Biochemist: Our target is a VOC domain-containing protein from Actinomycetes, possibly a single domain of it, and the binder is a nanobody. Residue numbers simply run in order along each chain shown.
Target sequence: MRIRQTIVVLDAPDLAAESAFWAGLLDGEVHAGGDWHYVSFDAGWQIGIQPAPDFVPPEWPGEGPRQQQQIHLDFYVDDLDEGRERVLALGGRLLQPAADPTVPDRFDVYADPAGHPFCLCVASGEAGATTEPPRRLSVGRRRGAALDGSAAAVP
Starting nanobody: QVQLQESGGGLVQAGGSLRLSCAASGSISSDSVMGWYRQAPGKEREFVATIIGSGKTYYADSVKGRFTISRDNAKNTVYLQMNSLKPEDTAVYYCAVIDFPGRGSYDYSEYWGQGTQVTVSS

Modelled complex:
Amino acid sequence: MRIRQTIVVLDAPDLAAESAFWAGLLDGEVHAGGDWHYVSFDAGWQIGIQPAPDFVPPEWPGEGPRQQQQIHLDFYVDDLDEGRERVLALGGRLLQPAADPTVPDRFDVYADPAGHPFCLCVASGEAGATTEPPRRLSVGRRRGAALDGSAAAVP
Amino acid sequence: QVQLQESGGGLVQAGGSLRLSCAASGSISSDSVMGWYRQAPGKEREFVATIIGSGKTYYADSVKGRFTISRDNAKNTVYLQMNSLKPEDTAVYYCAVIDFPGRGSYDYSEYWGQGTQVTVSS
């Protein structure tokens, strides 16, 4: 088997808002010719936006039996301050800032317009020989309420 | 404390042009996000355009190619040049600023103007 294309698909109730967000954040191109929107990137992968008028956004941070985050995207960037400016300018929302903004390895948690949590991350280039990757979004926030492994009904 | 003063709204015929201005009083950083939002009667407030510290701009699809956002950091002023106006552009237009106290800071403040009426007649 040979993979010919990779598409990450996000459900959203507002295709135009969601595709404009990801295209603006990641310098992609929107393709809005059918029932779906797609965002293409120079690296060759895509984000697909599937219409979901009954979409229930994950609650983050969340406790108990509410809609949980199942999957998220992490982006390693060279400028977290510009990343924050882009997210807020495009209708995203800051969910959680880096716990210690003075450390070289840090991440911010955001929500996209549909409410999907994602991270913008930096890794220390100067300390990169021993640097661990940034922590996953959902682990440190929900002590004792880990991702319960519930299978999501994915279309 | 930042205050936003909008100007340039009014009545214009379809196909006409208007230029909105928003001056910020007080100190704002050059990394601030500045933008325009609008609210038509009975509708939610919607995004129109923003400009970030690097000068990168973003537009709603409904205004792309017709509206141009720009900023003058020396005057702490954001502009919206609105061309080829349509009756659907009729709304109260709000200036907004997201001000960051400096690079590496996560403290930010949102400021909103009082709005300026734009009316496009057919």
Where does the starting design sit?

Structural biologist: Mostly on a target helix running from D81 to L90, with neighbouring strands and loops at the edges. That helix offers acidic residues (D81, E82, E85), basic ones (R84, R86) and a greasy stretch (L88, A89, L90). The binder's CDR1 and CDR2 cover the E85 to L90 end: V33 and T50 rest against A89, I52 against E82 and E85, and Y58 against G24, A89 and L90, while K56 forms a salt bridge with D27. Its CDR3 covers the rest. R103 pairs with D79 and D81, F100 lies over R84, E85 and L88, and Y106 reaches R84, P97, A98 and D108. One oddity is the binder's D31, which sits near E85, a like charge. Bear in mind that the structures and the verdicts on binding are all computed; no experiment stands behind them.

Biochemist: The first trial makes two changes, D31F/G104N, in CDR1 and CDR3. True or false: the pair strengthens predicted binding to the target.

Structural biologist: False; predicted binding gets far weaker, so the starting design remains the working design. Before the changes, D31 sits near E85 and the backbone of G104 hydrogen-bonds to D81. Afterwards the model can't settle on a reliable placement. Glycine has no side chain, so N104 may crowd a tight spot, but the pair can't tell us which change does the harm.

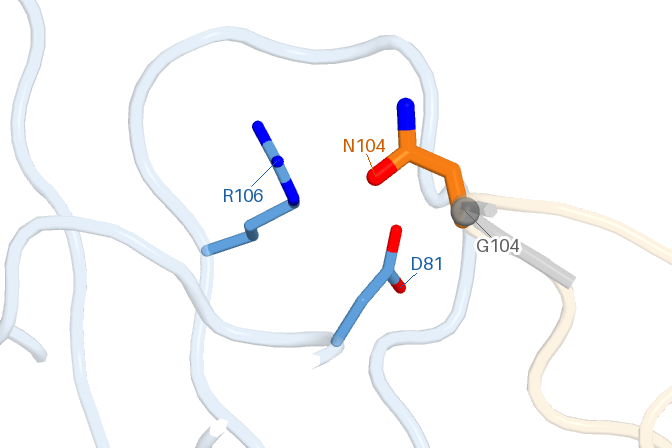
Close-up of G104N, with the old side chain in gray, the new one in orange and the target's residues, D81 and R106, in blue. These views use one predicted model apiece and draw its polar contacts as dashes; the text counts only contacts that most of the models share.

Biochemist: Next is Y58F, in CDR2. Tell me what it does to predicted affinity for the target.

Structural biologist: Raises it, and F58 is carried forward. Y58 lies against G24, A89 and L90; F58 keeps G24 and L90 and touches R86 in place of A89. The tyrosine's hydroxyl makes no hydrogen bond to the target in the model, so a plausible reading is that this largely greasy spot loses nothing when it goes.

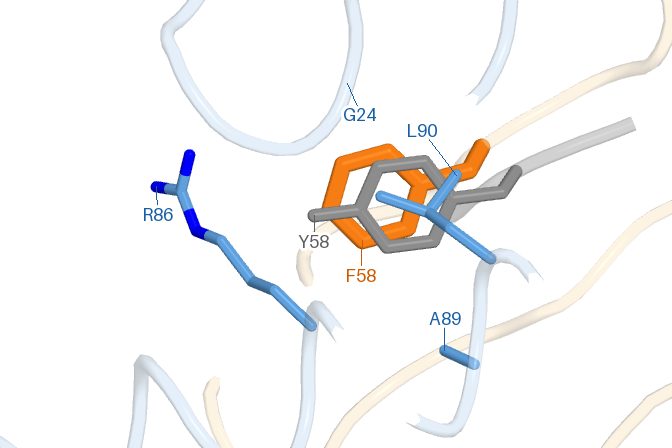
Close-up of Y58F, with the target's G24, R86, A89 and L90.

Biochemist: Then R103L/S105N, two changes in CDR3. Tell me if they compromise predicted binding.

Structural biologist: Yes, predicted binding is badly compromised, and neither change is kept. R103 forms salt bridges with D79 and D81, while S105 uses its backbone to hydrogen-bond to R84. With both replaced, no trustworthy pose emerges. Leucine carries no charge to answer the two aspartates, which probably matters, though S105N changes at the same time and its share is unknown.

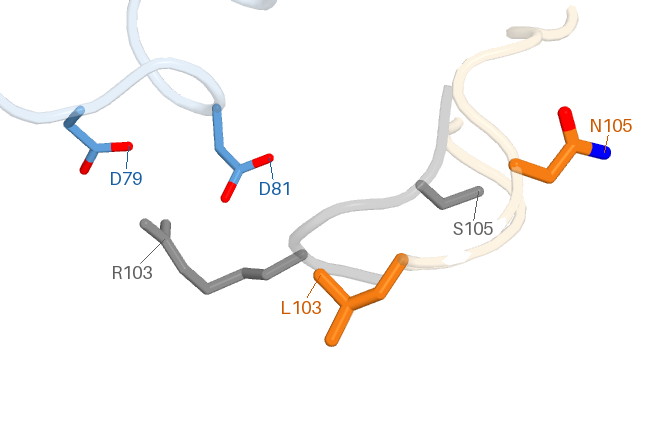
Close-up of R103L/S105N, the variant laid onto the earlier design's pose, with the target's D79 and D81.

Biochemist: T50W puts a large aromatic in CDR2. What is the expected binding outcome?

Structural biologist: Probably much diminished binding, so T50 stays. In the working design, T50's side chain hydrogen-bonds to the backbone of A89 and also rests against that residue. With tryptophan there, the predicted placement becomes unreliable. The likely problem is bulk: a small side chain is being replaced by the largest one, right up against the helix.

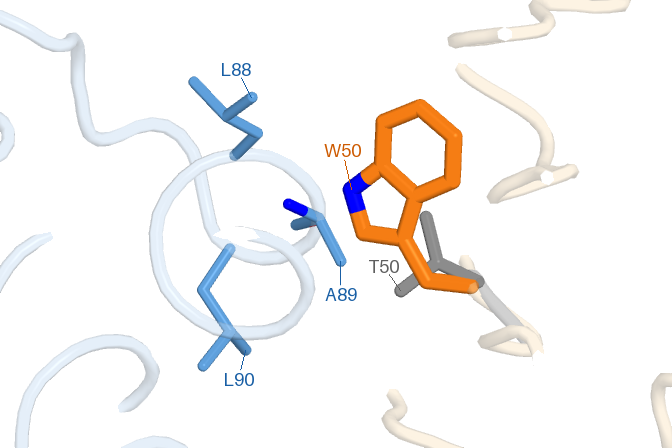
Close-up of T50W, the variant laid onto the earlier design's pose, with the target's L88, A89 and L90.

Biochemist: Y106D swaps an aromatic for an acid in CDR3. True or false: it strengthens predicted binding.

Structural biologist: False; predicted binding gets far weaker, and Y106 is retained. The tyrosine lies against R84, P97 and D108 and hydrogen-bonds to D108. With aspartate, the model has no dependable pose to offer. I'd infer that the small acid can't replace the broad aromatic surface.

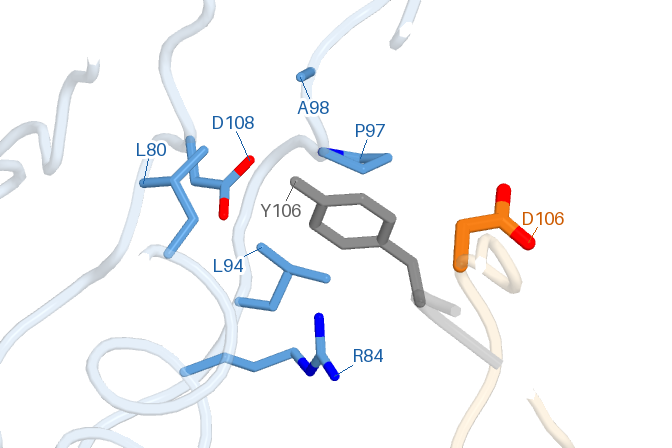
Close-up of Y106D, the variant laid onto the earlier design's pose, with the target's L80, R84, L94, P97, A98 and D108.

Biochemist: Back to position 50, with T50S. What does that do to predicted affinity?

Structural biologist: Raises it, and S50 joins F58 in the working design. Serine keeps both of threonine's contacts, the side-chain hydrogen bond to the backbone of A89 and the packing against A89. Elsewhere, the binder's framework residue F47 now reaches L90. Perhaps the slimmer side chain lets the surfaces settle a little better while keeping the hydroxyl.

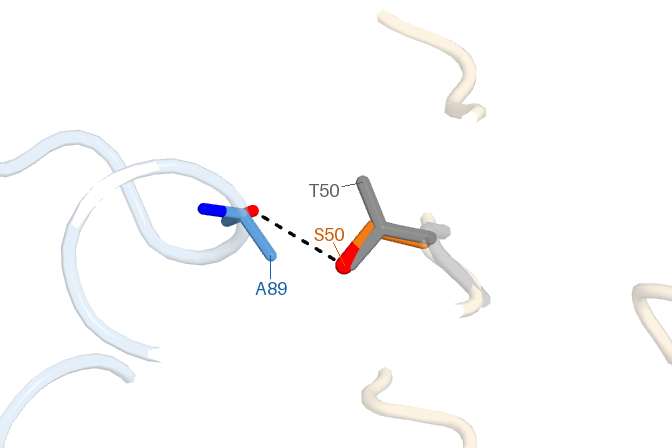
Close-up of T50S, with the target's A89.

Biochemist: F58W keeps position 58 aromatic but enlarges it. Does it compromise predicted binding?

Structural biologist: Yes, severely, so F58 stays. Phenylalanine nestles against G24, R86 and L90, and with tryptophan the model loses confidence in the whole arrangement. Since tyrosine and phenylalanine are both accommodated here, size is the likeliest culprit.

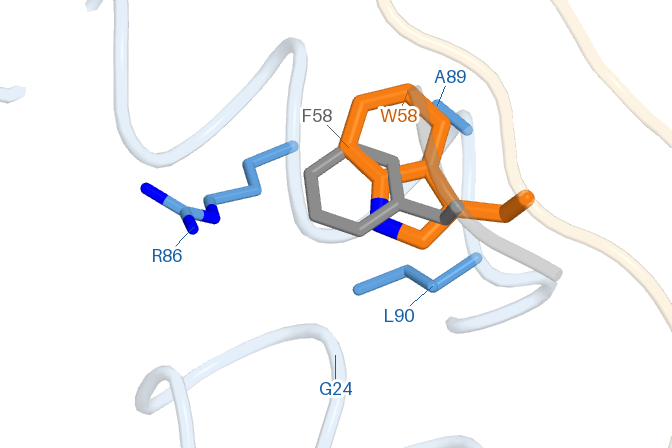
Close-up of F58W, with the target's G24, R86, A89 and L90.

Biochemist: Now CDR3 again, with F100Q. What is the expected binding outcome?

Structural biologist: Probably much diminished binding; F100 is kept. The phenylalanine covers R84, E85 and L88, and once glutamine replaces it the interface is no longer predicted with any certainty. Glutamine is polar, so it is presumably a poor partner for L88.

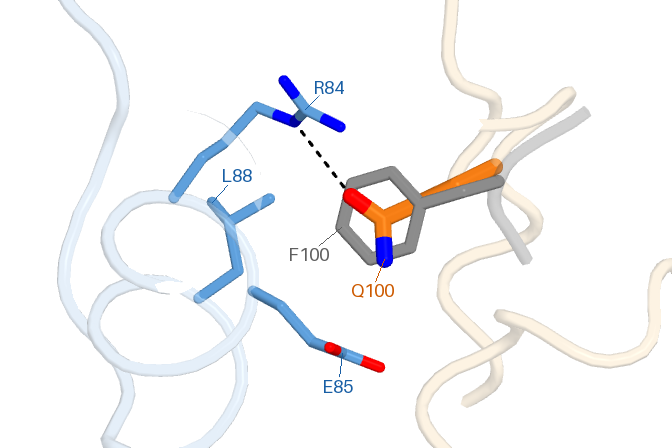
Close-up of F100Q, with the target's R84, E85 and L88.

Biochemist: And F100M at the same position? True or false: it strengthens predicted binding.

Structural biologist: True, predicted binding improves, and M100 is carried forward. Methionine stays against R84 and L88 but gives up E85. Two contacts appear elsewhere: the binder's D61 against V30 and its Y108 against L94. Methionine is greasy like phenylalanine, which fits with L88 favoring a hydrophobic neighbour, and it is also more flexible.

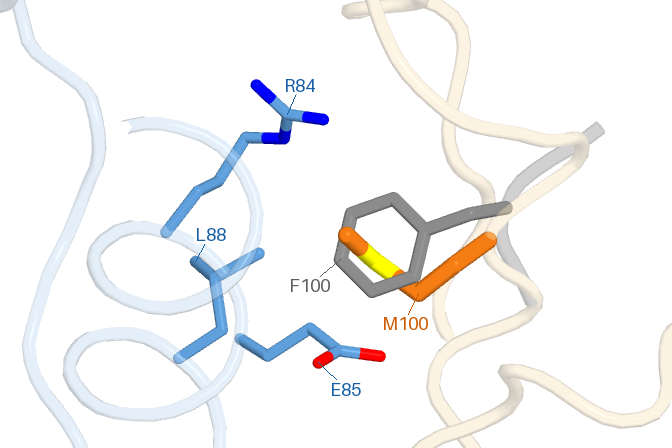
Close-up of F100M, with the target's R84, E85 and L88.

Biochemist: V33I adds one carbon in CDR1. Tell me what it does to predicted affinity.

Structural biologist: Leaves it essentially unchanged, so V33 stays. V33 touches A89; I33 touches A89, E85 and L88, and the binder's Y37 picks up G91. Against that, K56 no longer packs on R86, and F58 lets go of G24. The gains and losses may simply cancel out.

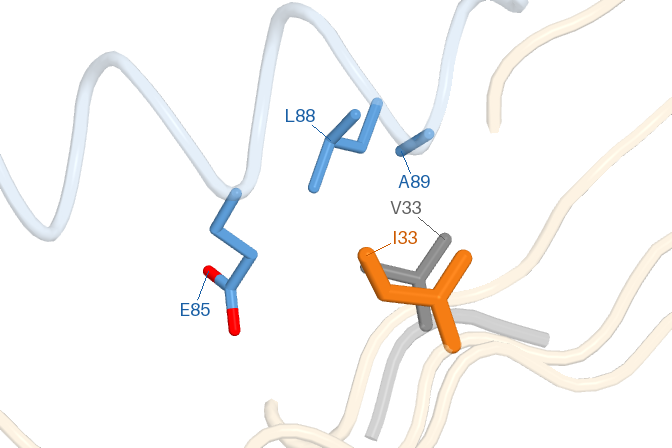
Close-up of V33I, with the target's E85, L88 and A89.

Biochemist: Next is a CDR3 pair, D99V/S105R. Does it compromise predicted binding?

Structural biologist: It doesn't; it strengthens it, and both changes enter the working design. The contacts don't explain why. Position 99 has no steady contact with the target before or after, and position 105 keeps the same backbone hydrogen bond to R84. One guess is charge: the pair removes a negative and adds a positive in a loop facing several acidic residues. Which change helps remains open.

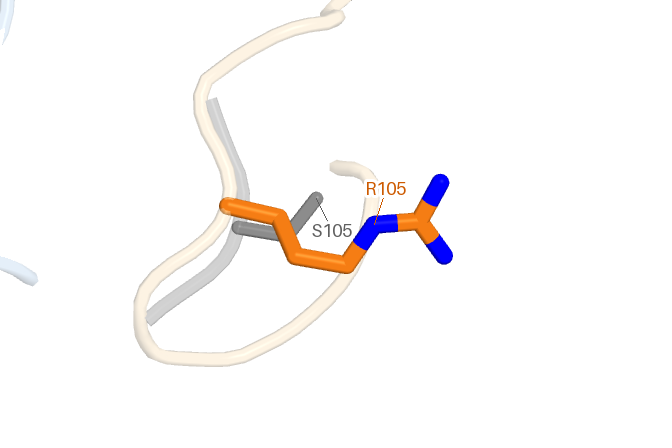
Close-up of S105R; no target residue is close enough to be drawn.

Biochemist: V33T/S50T alters CDR1 and returns position 50 to threonine. What is the expected binding outcome?

Structural biologist: Probably diminished binding, so V33 and S50 are kept. T33 holds on to A89 but loses V33's contact with E85. T50 makes the same contacts as S50. Around them, G53's backbone hydrogen bond to E85 disappears, and D31 moves out of E85's range. Threonine is more polar than valine, which may suit A89 less, but the two changes can't be separated here.

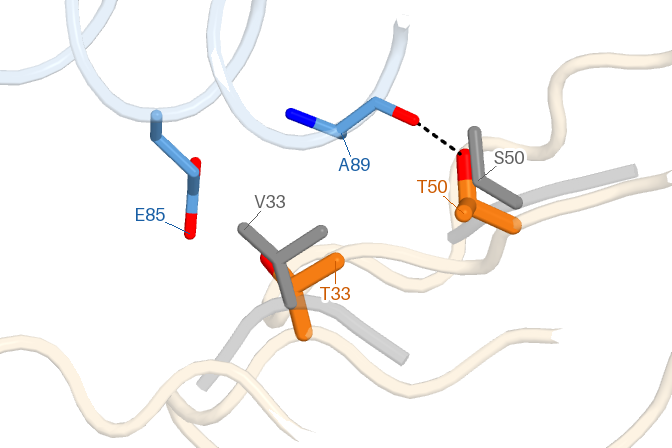
Close-up of V33T/S50T, with the target's E85 and A89.

Biochemist: V33K puts a positive charge in that spot, with E85 close by. True or false: it strengthens predicted binding.

Structural biologist: False; predicted binding gets far weaker, and V33 remains. Valine sits against E85 and A89, and with lysine no convincing pose is found. The opposite charge on E85 evidently isn't enough in the model. A long, charged side chain is probably ill suited to a place where a compact greasy one fits.

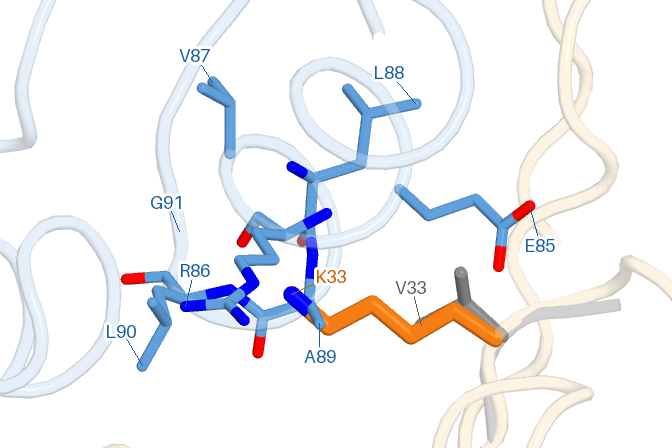
Close-up of V33K, the variant laid onto the earlier design's pose, with the target's E85, R86, V87, L88, A89, L90 and G91.

Biochemist: Y106K revisits the CDR3 tyrosine. What does it do to predicted affinity?

Structural biologist: Lowers it a great deal, so Y106 stays. The tyrosine hydrogen-bonds to R84 and D108 and packs against both, plus L94 and P97. Lysine instead hydrogen-bonds to the backbone of L95 and rests on L95 and P97. The loop shifts too: R103 loses its salt bridge with D79, G104 its backbone hydrogen bond to D81, and Y108 its contact with L94. A few new contacts form, such as the binder's I52 with E82, but they don't make up for this. As with aspartate, the missing aromatic ring is the likely reason.

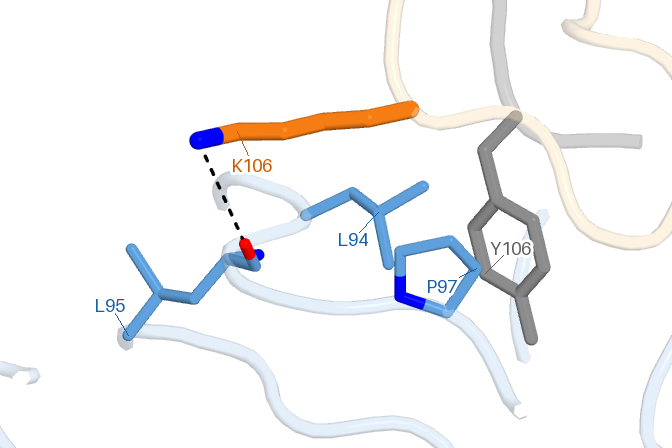
Close-up of Y106K, the old binder laid onto the new pose, with the target's L94, L95 and P97.

Biochemist: G104W tests the CDR3 glycine by itself. Does it compromise predicted binding?

Structural biologist: Yes, by a wide margin, and G104 is retained. Its backbone hydrogen bond to D81 is lost, and W104 leans on the target's P101 instead. R103 also loses D79, and Y106 loses D108 altogether. The bulky ring probably pushes the loop out of its favored position.

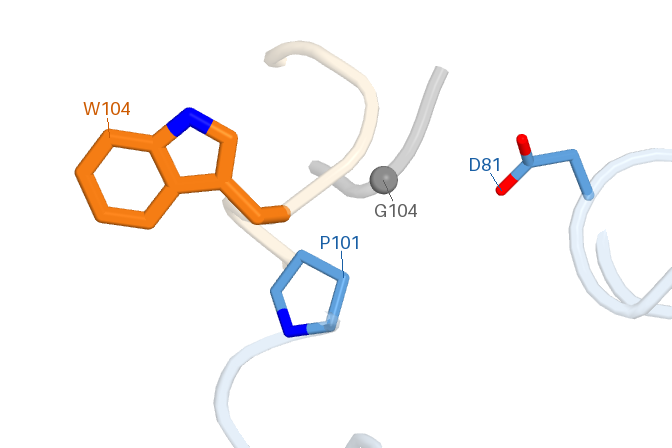
Close-up of G104W, with the target's D81 and P101.

Biochemist: I52A trims a CDR2 side chain. What is the expected binding outcome?

Structural biologist: Probably much diminished binding, so I52 stays. Isoleucine packs against E85 and R86, and with alanine the predicted pose falls apart. Alanine is likely too small to fill the space.

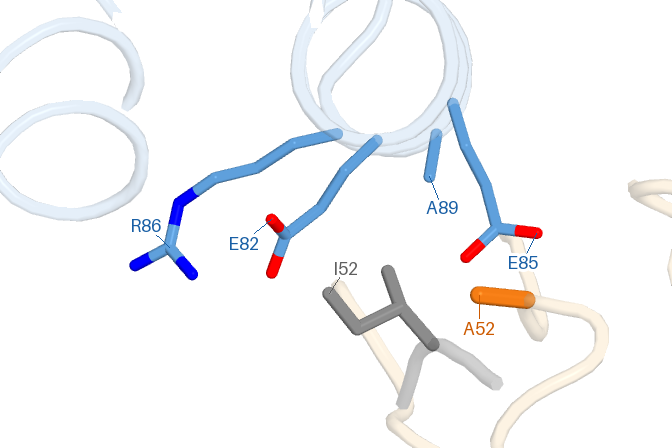
Close-up of I52A, with the target's E82, E85, R86 and A89.

Biochemist: D31E lengthens the acid in CDR1. True or false: it strengthens predicted binding.

Structural biologist: False; predicted binding is essentially unchanged, and D31 is kept. D31 sits near E85 despite the matching charge, and E31 makes only a marginal contact with it. The charge is the same either way, which may be why so little changes.

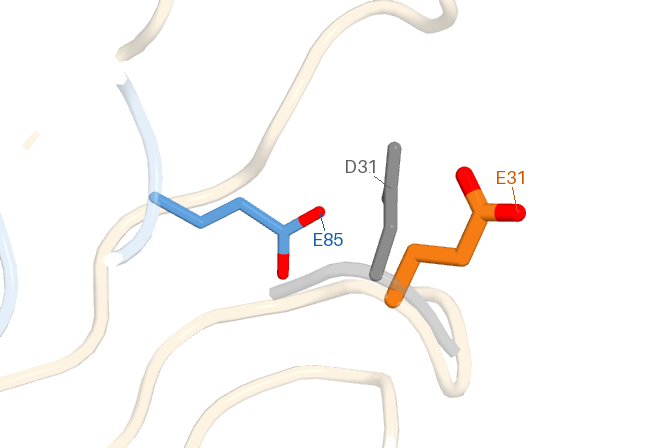
Close-up of D31E, with the target's E85.

Biochemist: S54P places a proline in CDR2. Tell me what it does to predicted affinity.

Structural biologist: Lowers it sharply, so S54 stays. The contacts don't account for that, since S54 only grazes E85. With proline, the model can't place the binder reliably. Proline stiffens the backbone, so it may disturb the loop's shape.

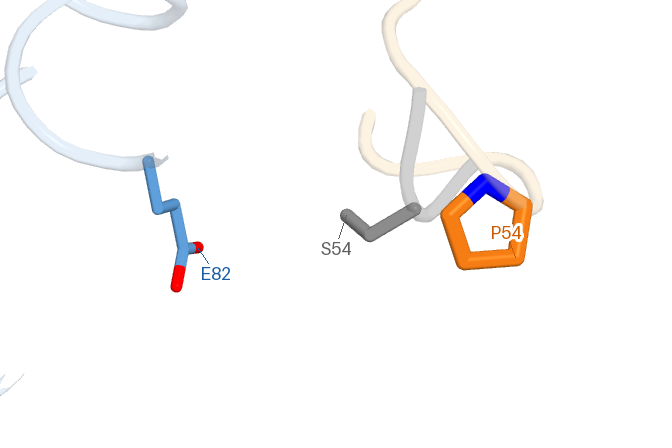
Close-up of S54P, the variant laid onto the earlier design's pose, with the target's E82.

Biochemist: So which design comes out on top?

Structural biologist: The one carrying Y58F, T50S, F100M and D99V/S105R, predicted to bind far better than the starting design.
Best design: QVQLQESGGGLVQAGGSLRLSCAASGSISSDSVMGWYRQAPGKEREFVASIIGSGKTFYADSVKGRFTISRDNAKNTVYLQMNSLKPEDTAVYYCAVIVMPGRGRYDYSEYWGQGTQVTVSS

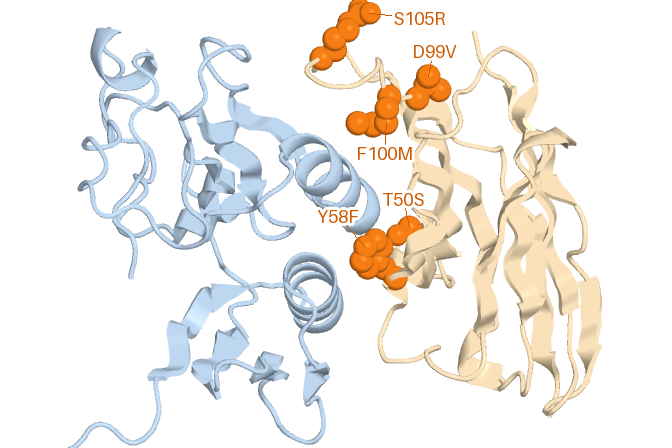
The whole final complex, with the target in pale blue, the binder in pale orange and the side chains that differ from the start as orange spheres.

Biochemist: What does this target want from a binder, then?

Structural biologist: Going by the predictions, it favors greasy side chains of the right size along the helix. Position 33 takes valine or isoleucine but not lysine, and threonine is doubtful because it was only tried alongside S50T. Position 52 wants isoleucine's bulk rather than alanine. Position 58 favors phenylalanine over tyrosine and rejects tryptophan. Position 100 favors methionine over phenylalanine and rejects glutamine. At position 50, a small side chain with a hydroxyl does well, serine better than threonine, and tryptophan does not.

At the CDR3 end, keep the tyrosine at 106, as neither aspartate nor lysine replaces it. Keep the glycine at 104: tryptophan fails alone, and asparagine fails in a pair. An arginine at 103 makes sense opposite D79 and D81, though its loss was tested only together with S105N. V99 and R105 help as a pair, for reasons the contacts leave open.

Biochemist: And what should a designer avoid?

Structural biologist: Oversized side chains at 50, 58 and 104, polar or charged replacements at the greasy positions 33 and 100, and proline at 54. D31 can become glutamate at no predicted cost, but neither acid gains much beside E85. All of this is what the models favor, and whether the final design truly binds is still unknown.